Substitutions in a nanobody designed against CutA

The target is the divalent-cation tolerance protein CutA from Campylobacterota.

Target sequence: MKVSDYCTITTTTDNQENVELITQTLLQKELAACVQTSSIESSYRWRGKIITSKEIRLDIKTKVSLFDEVKEAIEALHTYDVPEILMIKIDAASHNYLHWIDDETVKPHYTETVTDALLQKL

Starting nanobody, numbered sequentially rather than by an antibody scheme: QVQLVESGGGLVQPGGSLRLSCAASGFTMSEYFQSWVRQAPGEGFEWVSSIRRDGKIYDGDSAKGRFTTSRDDAKNTLYLQMSNLQPEDTGVYYCATAFSDNPRSSTWSWGQGTQVTVSS

This is the structural model for those sequences.
């Protein structure tokens, strides 16, 4: 296993329903081992003013190979027009933690092997 | 006032078809995000499908190959055409829309749901 095959994906939302739908979908589809939440404040420009609003950040522990599928799931559920979807690769981690991410997520997809496609749950 | 009213649910035999409708009033659907979400008895919510403001449609695993989401802008109505229904599709189906006042906030509005029961 290579540490660089693992990542955290971040997104933010302002409502708990979005947190619940995104989290449930990612875990049910085995696209993430864990979804962690934290309360944040975001400051940004809107209509010529700087405003601050409360949001919830989701930190999604998964594999780099699953980024496109996680992104698509977030886009399908996210209520913002342009949601944050950022991937941060892991530089170092404990071996057992990375093993757990592998155990809790679907196997990588390979375009050249029919066997991997047939093993994907429908 | 904003309102979503689902209809078209009912009792159907396995393998059957239903078309759910979600009529919107008080806003224009094509300007916002909509989603179909379902809940079986004693279960959490399961995402079924979504349509974003740009018209892009996303299908959940339970919907792929069997359900088709569409929106009729002239009627301000969202549809879910369901085919090959199975007992595990039983549940209350909700239509939901999200409003955004700015790029980092949103407000949900949900319908009351329509019951779908698949049994012989």
């Amino acid at each position: 296993m290579k540490v660089s095959d693992y990542c955290t994906i971040t997104t933010t939302t302002d409502n708990q329903e979005n947190v619940e739908l995104i989290t449930q979908t990612l875990l049910q589809k085995e696209l993430a081992a864990c979804v962690q939440t934290s309360s944040i404040e975001s400051s940004y420009r809107w209509r010529g003013k700087i405003i601050t609003s409360k949001e919830i950040r989701l930190d999604i522990k998964t594999k780099v190979s699953l980024f496109d599928e996680v992104k698509e799931a977030i886009e399908a559920l996210h209520t913002y027009d342009v949601p944050e979807i950022l991937m941060i690769k892991i530089d170092a981690a404990s071996h057992n933690y990375l093993h757990w991410i592998d155990d809790e997520t679907v196997k990588p997809h390979y375009t050249e092997t029919v066997t991997d496609a047939l093993l994907q749950k429908l | 006032q904003v309102q979503l009213v689902e209809s078209g649910g009912g009792l159907v035999q396995p393998g059957g078809s239903l078309r759910l409708s979600c009529a919107a009033s008080g806003f224009t659907m094509s300007e916002y995000f909509q989603s179909w979400v379902r809940q079986a008895p004693g279960e959490g919510f399961e995402w079924v499908s979504s349509i974003r403001r740009d018209g892009k449609i996303y299908d959940g695993d339970s919907a792929k190959g069997r359900f088709t989401t569409s929106r009729d802008d002239a009627k301000n109505t969202l549809y879910l055409q369901m085919s090959n229904l199975q007992p595990e599709d039983t549940g209350v189906y909700y239509c939901a829309t999200a409003f955004s006042d700015n790029p980092r906030s949103s407000t949900w509005s949900w319908g009351q749901g329509t019951q779908v029961t698949v049994s012989s």

All structures and binding effects described here are computed predictions, and none has been measured.

The first design makes the substitution D101W in CDR3, and predicted binding is reduced. The original aspartate only grazes target W46, and with tryptophan the nanobody cannot be placed reliably on the target. So faint a contact does not reveal whether added bulk or lost charge is responsible. The starting nanobody remains the template, the best design so far, on which the next is built.

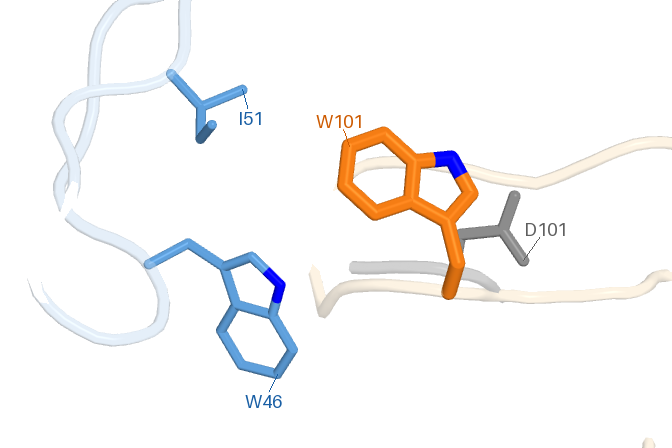
D101W near target W46 and I51, with the old side chain in gray, the new one in orange and target residues in blue. Throughout, dashed lines are the polar contacts of just the one model drawn; the text follows the consensus of the predictions, so the two can differ.

With W108M, also in CDR3, the nanobody is predicted to bind more tightly. Tryptophan hydrogen-bonds to target N15 and lies against N15, E17 and T79, whereas methionine keeps only T79. Nearby, binder P103 gives up its contact with target Y44 but gains backbone hydrogen bonds to target D81 and V82. The slimmer side chain may let the loop settle more favorably. This design becomes the template.

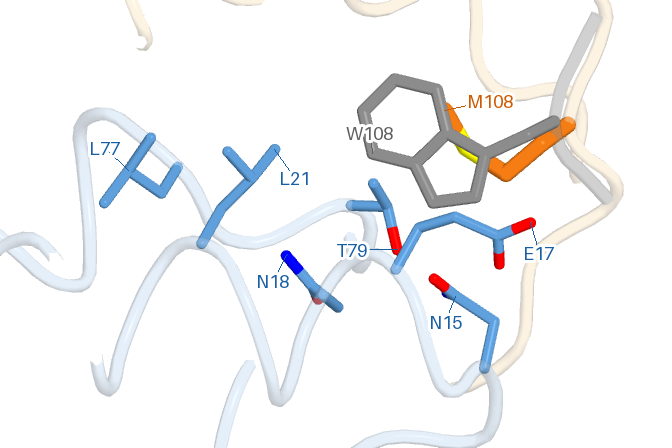
W108M among target N15, E17, L77 and T79.

A design combining R52E, Y58F, R104M and S105R scores far below the template. No dependable model of the complex emerges. In the template, binder R52 hydrogen-bonds to the target backbone at E75, H78 and Y80, and binder R104 forms a salt bridge with target E55. Glutamate and methionine cannot fill those roles, which is a plausible cause, although no single substitution is isolated.

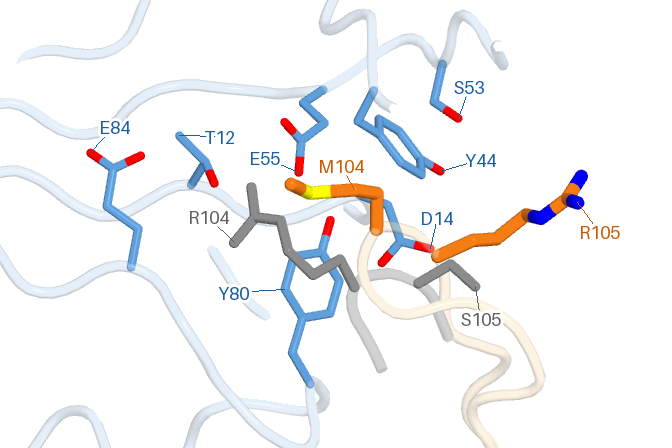
R104M and S105R with target D14, Y44, E55 and Y80.

Next comes R104K alone, and predicted binding is improved. Lysine preserves the salt bridge to target E55 and the contact with Y44. It loses arginine's hydrogen bond to the target V82 backbone, but rests against S42 and E55, and its own backbone bonds to target Y80. In CDR2, binder R52 gains a hydrogen bond to the target D81 backbone, and binder Y58 gains one to target E75. This site appears to suit a positive charge on a narrower side chain. R104K joins W108M in the template.

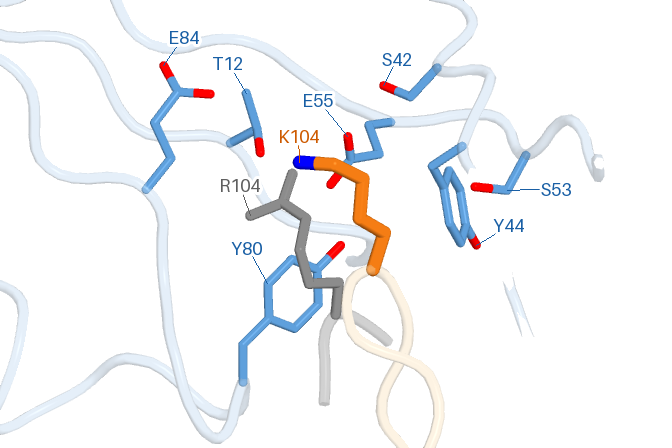
R104K beside target S42, Y44, E55 and Y80.

The CDR3 substitution N102D leaves predicted binding essentially unchanged. Asparagine and aspartate are nearly the same shape, and each hydrogen-bonds to target Y44 while lying against Y44 and W46. The added charge brings no evident benefit, and the template is kept.

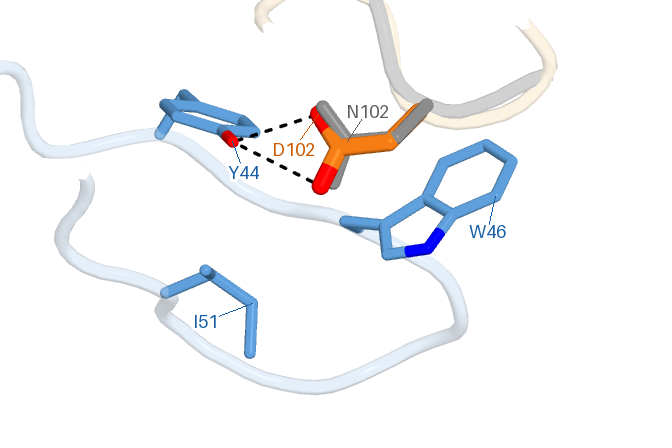
N102D next to target Y44, W46 and I51.

Further along the loop, S105T scores about level with the template. Serine brushes target D14 and Y80, and threonine adds only equally faint contacts with Y44 and S53. Its extra methyl group seems to find little to hold, and the substitution is not adopted.

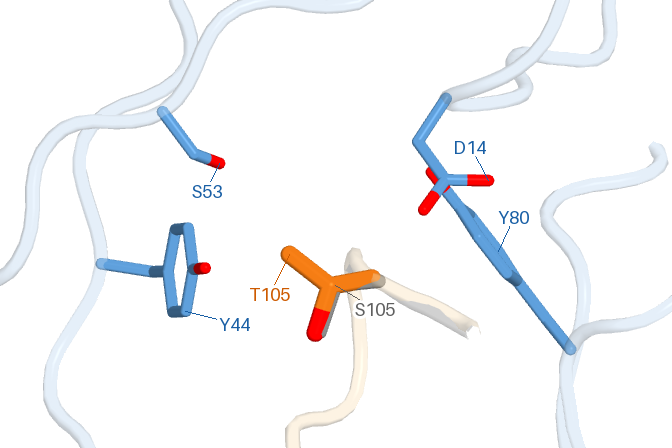
S105T near target D14, Y44, S53 and Y80.

When F33M in CDR1 is combined with K104W, S105R and S106F, predicted binding is greatly reduced. Binder W104 lies against target Y44, W46 and I51 but has no salt bridge to E55. Binder F106 keeps a backbone hydrogen bond to target D14 but lacks the hydroxyl that bonds to D14 and T79. Binder M33 meets target L77, and binder R105 hardly reaches the target. The whole nanobody shifts, and the new hydrophobic contacts apparently fail to repay the lost polar ones. The template stands.

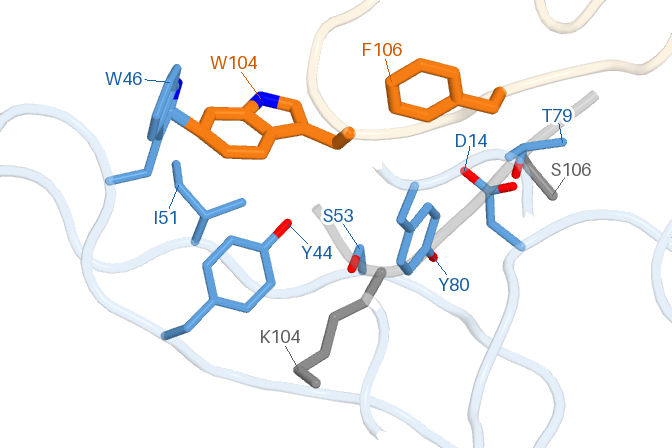
K104W and S106F with target D14, Y44, W46, I51 and T79, the old binder laid onto the new pose.

With R53K in CDR2, predicted binding is about the same. Either side chain rests against target D81 and forms a salt bridge with it, suggesting that the charge matters more than the group carrying it. The template stays as it is.

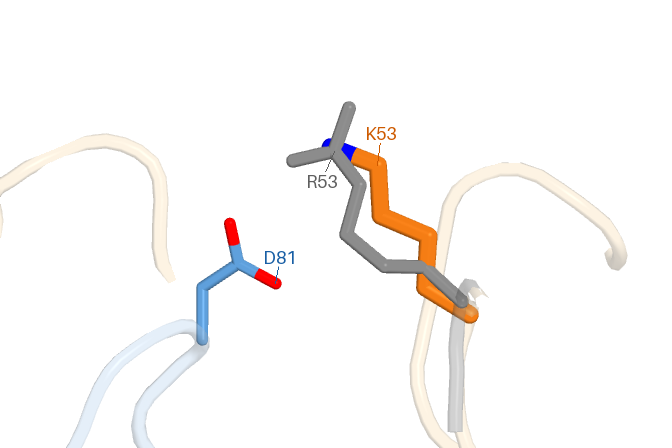
R53K beside target D81.

The design carrying Y58I, also in CDR2, is predicted to bind far more weakly. Tyrosine spans E72, E75 and A76 on a target helix and hydrogen-bonds to E75, while the shorter, branched isoleucine reaches only E72 and A76. Binder R52 also loses its hydrogen bonds to the target backbone at H78, Y80 and D81. The tyrosine may therefore help position the rest of CDR2, and it is retained.

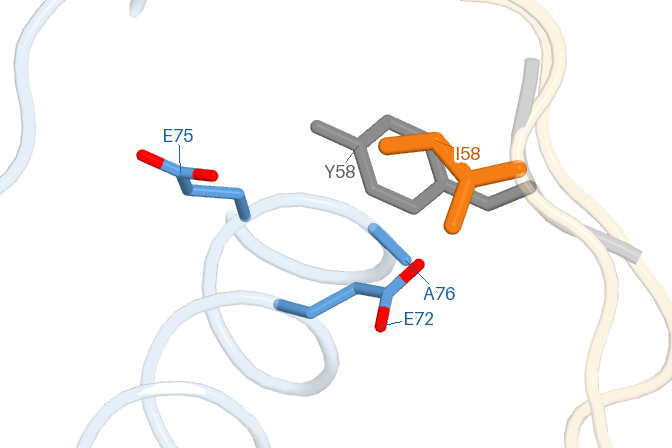
Y58I against target E72, E75 and A76.

Combining Q34S in CDR1 with R53K, N102D and S105T gives a design that scores above the template. Binder K53 keeps the salt bridge to target D81, binder D102 keeps the contacts with target Y44 and W46, and binder T105 still touches only lightly. A new salt bridge links binder D101 to target R47. Only Q34S has not been tried alone, yet neither residue at that position makes steady contact with the target. It could act indirectly, or the individually neutral substitutions could help in combination. All four pass into the template.

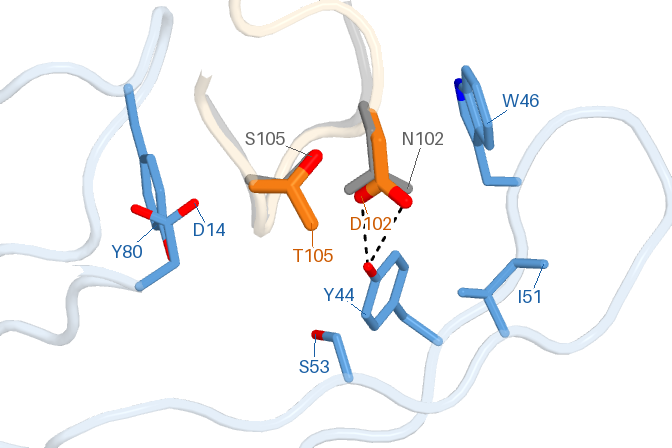
N102D and S105T with target D14, Y44, W46 and Y80.

The next design introduces K56R, Y58W, A98L and T105V, and predicted binding is sharply reduced. Its placement is too uncertain for new contacts to be read. In the template, binder K56 pairs with target E72, binder Y58 lies along the same helix, and binder A98 sits against target T79. Larger side chains might crowd these sites, but the effects cannot be separated, and none of the substitutions is kept.

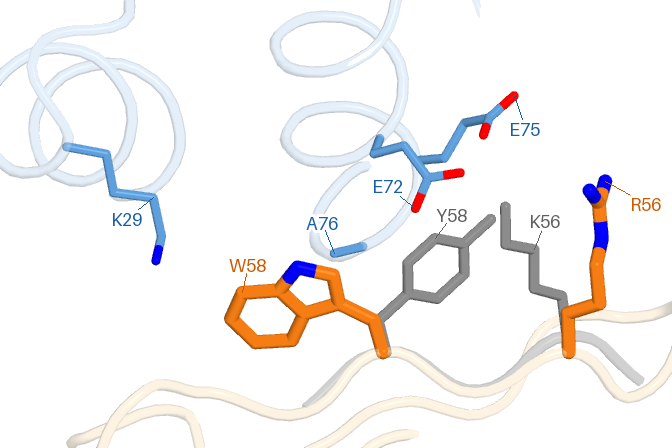
Y58W and K56R near target E72, E75 and A76, the variant laid onto the earlier design's pose.

On its own, A98G at the start of CDR3 scores far below the template. Alanine's methyl group rests on target T79, which glycine scarcely touches, and binder S100 loses a hydrogen bond to the target D81 backbone. Glycine probably leaves a gap and may also loosen the loop. Alanine stays.

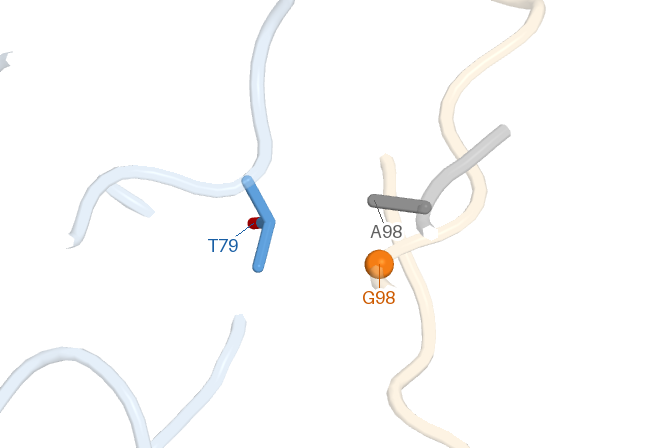
A98G beside target T79.

With P103T in CDR3, the nanobody is predicted to bind much more weakly. Proline lies against the aromatic rings of target Y44 and W46, while threonine only skims W46. The nanobody shifts, and although binder D102 gains a salt bridge to target R47, binder K56 loses its own to target E72 and binder R52 loses its bond to the target D81 backbone. Proline likely supplies both a packing surface and a constrained loop shape, and the template keeps it.

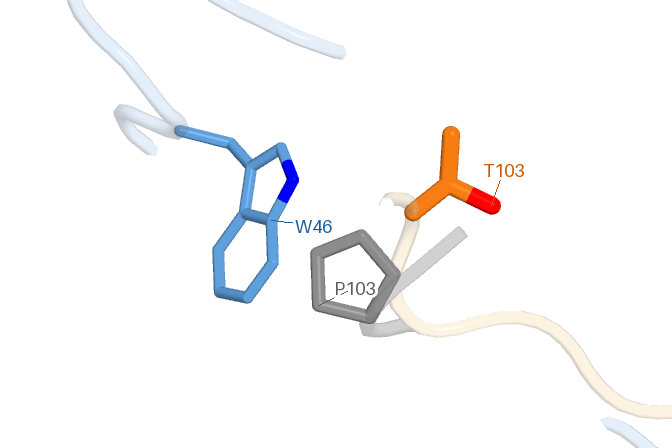
P103T near target W46, the old binder laid onto the new pose.

Together, S50G, R52K, T105D and S106M greatly reduce predicted binding. The modelled complex is unreliable, leaving the old contacts as the only clues. Glycine removes the binder hydroxyl available to bond with the target A76 backbone, and methionine removes the one serving target D14 and T79. Lysine also lacks arginine's broad array of hydrogen-bond donors. Any of these changes, or the new aspartate, could contribute, and the design is set aside.

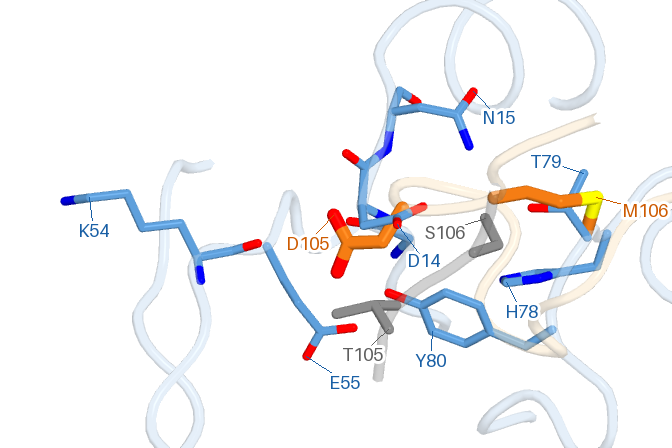
S106M and T105D with target D14, T79 and Y80, the variant laid onto the earlier design's pose.

Predicted binding is effectively unchanged by E31D in CDR1. Neither acid makes lasting contact with the target, so shortening the side chain presumably alters little at the interface. The template retains glutamate.

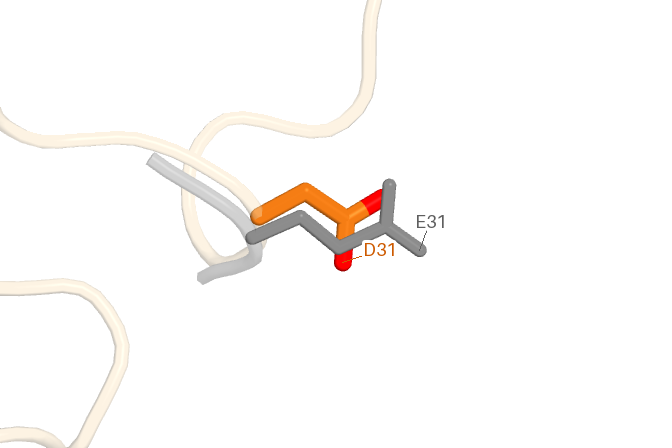
E31D, with no target residue close enough to be drawn.

The design with S106K in CDR3 scores far below the template. Serine hydrogen-bonds to target D14 and T79 and nestles against T79 and Y80. Lysine trades all this for a salt bridge to target D81, while binder K53 loses its bridge to that same residue and binder K56 loses its bridge to target E72. The site seems to need a small polar residue, and the new charge pair may merely displace an existing one. Serine is kept.

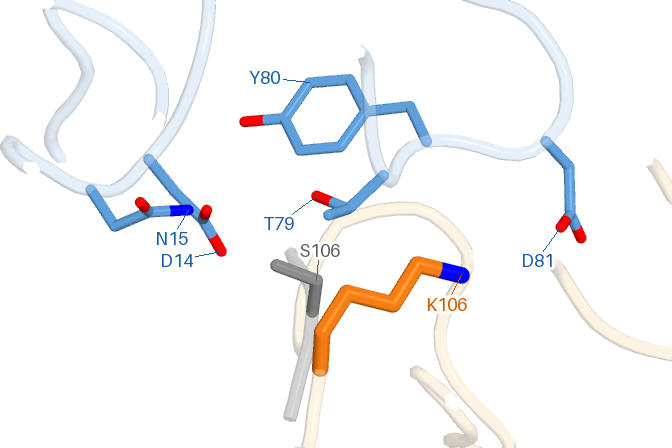
S106K among target D14, T79, Y80 and D81.

The best design overall carries Q34S, R53K, N102D, R104K, S105T and W108M, and it is predicted to bind far more tightly than the starting nanobody.

Final sequence: QVQLVESGGGLVQPGGSLRLSCAASGFTMSEYFSSWVRQAPGEGFEWVSSIRKDGKIYDGDSAKGRFTTSRDDAKNTLYLQMSNLQPEDTGVYYCATAFSDDPKTSTMSWGQGTQVTVSS

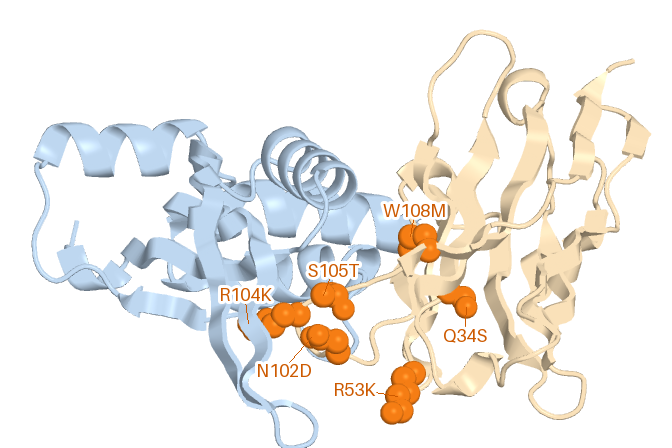
The final complex, with the target in pale blue, the binder in pale orange and side chains that differ from the start as orange spheres.

Against CutA, the predictions favor an interface carried by CDR2 and CDR3. In CDR2, they favor arginine at 52 to hydrogen-bond to the target backbone at E75, H78, Y80 and D81, and tyrosine at 58 to lie along the target helix. Positive charges at binder 53 and 56 pair with target D81 and E72, with lysine or arginine serving at 53. Binder F33, W47 and S50 add contacts around target A76 and L77, although none is tested alone.

In CDR3, the predictions favor alanine at 98 against target T79, proline at 103 against target Y44 and W46, lysine at 104 for target E55, and serine at 106 for target D14 and T79. Methionine is preferred to tryptophan at binder 108, and aspartate to tryptophan at 101, where it pairs with target R47 in the final model. Binder positions 31, 102 and 105 accept conservative substitutions.

The predictions argue against removing the small packing groups at binder 98 and 103, replacing the tyrosine at 58 with a branched aliphatic residue, or putting a long side chain at 106. Designs that replace binder R52 or remove the charge at 104 also fare poorly, though that evidence comes only from combined substitutions.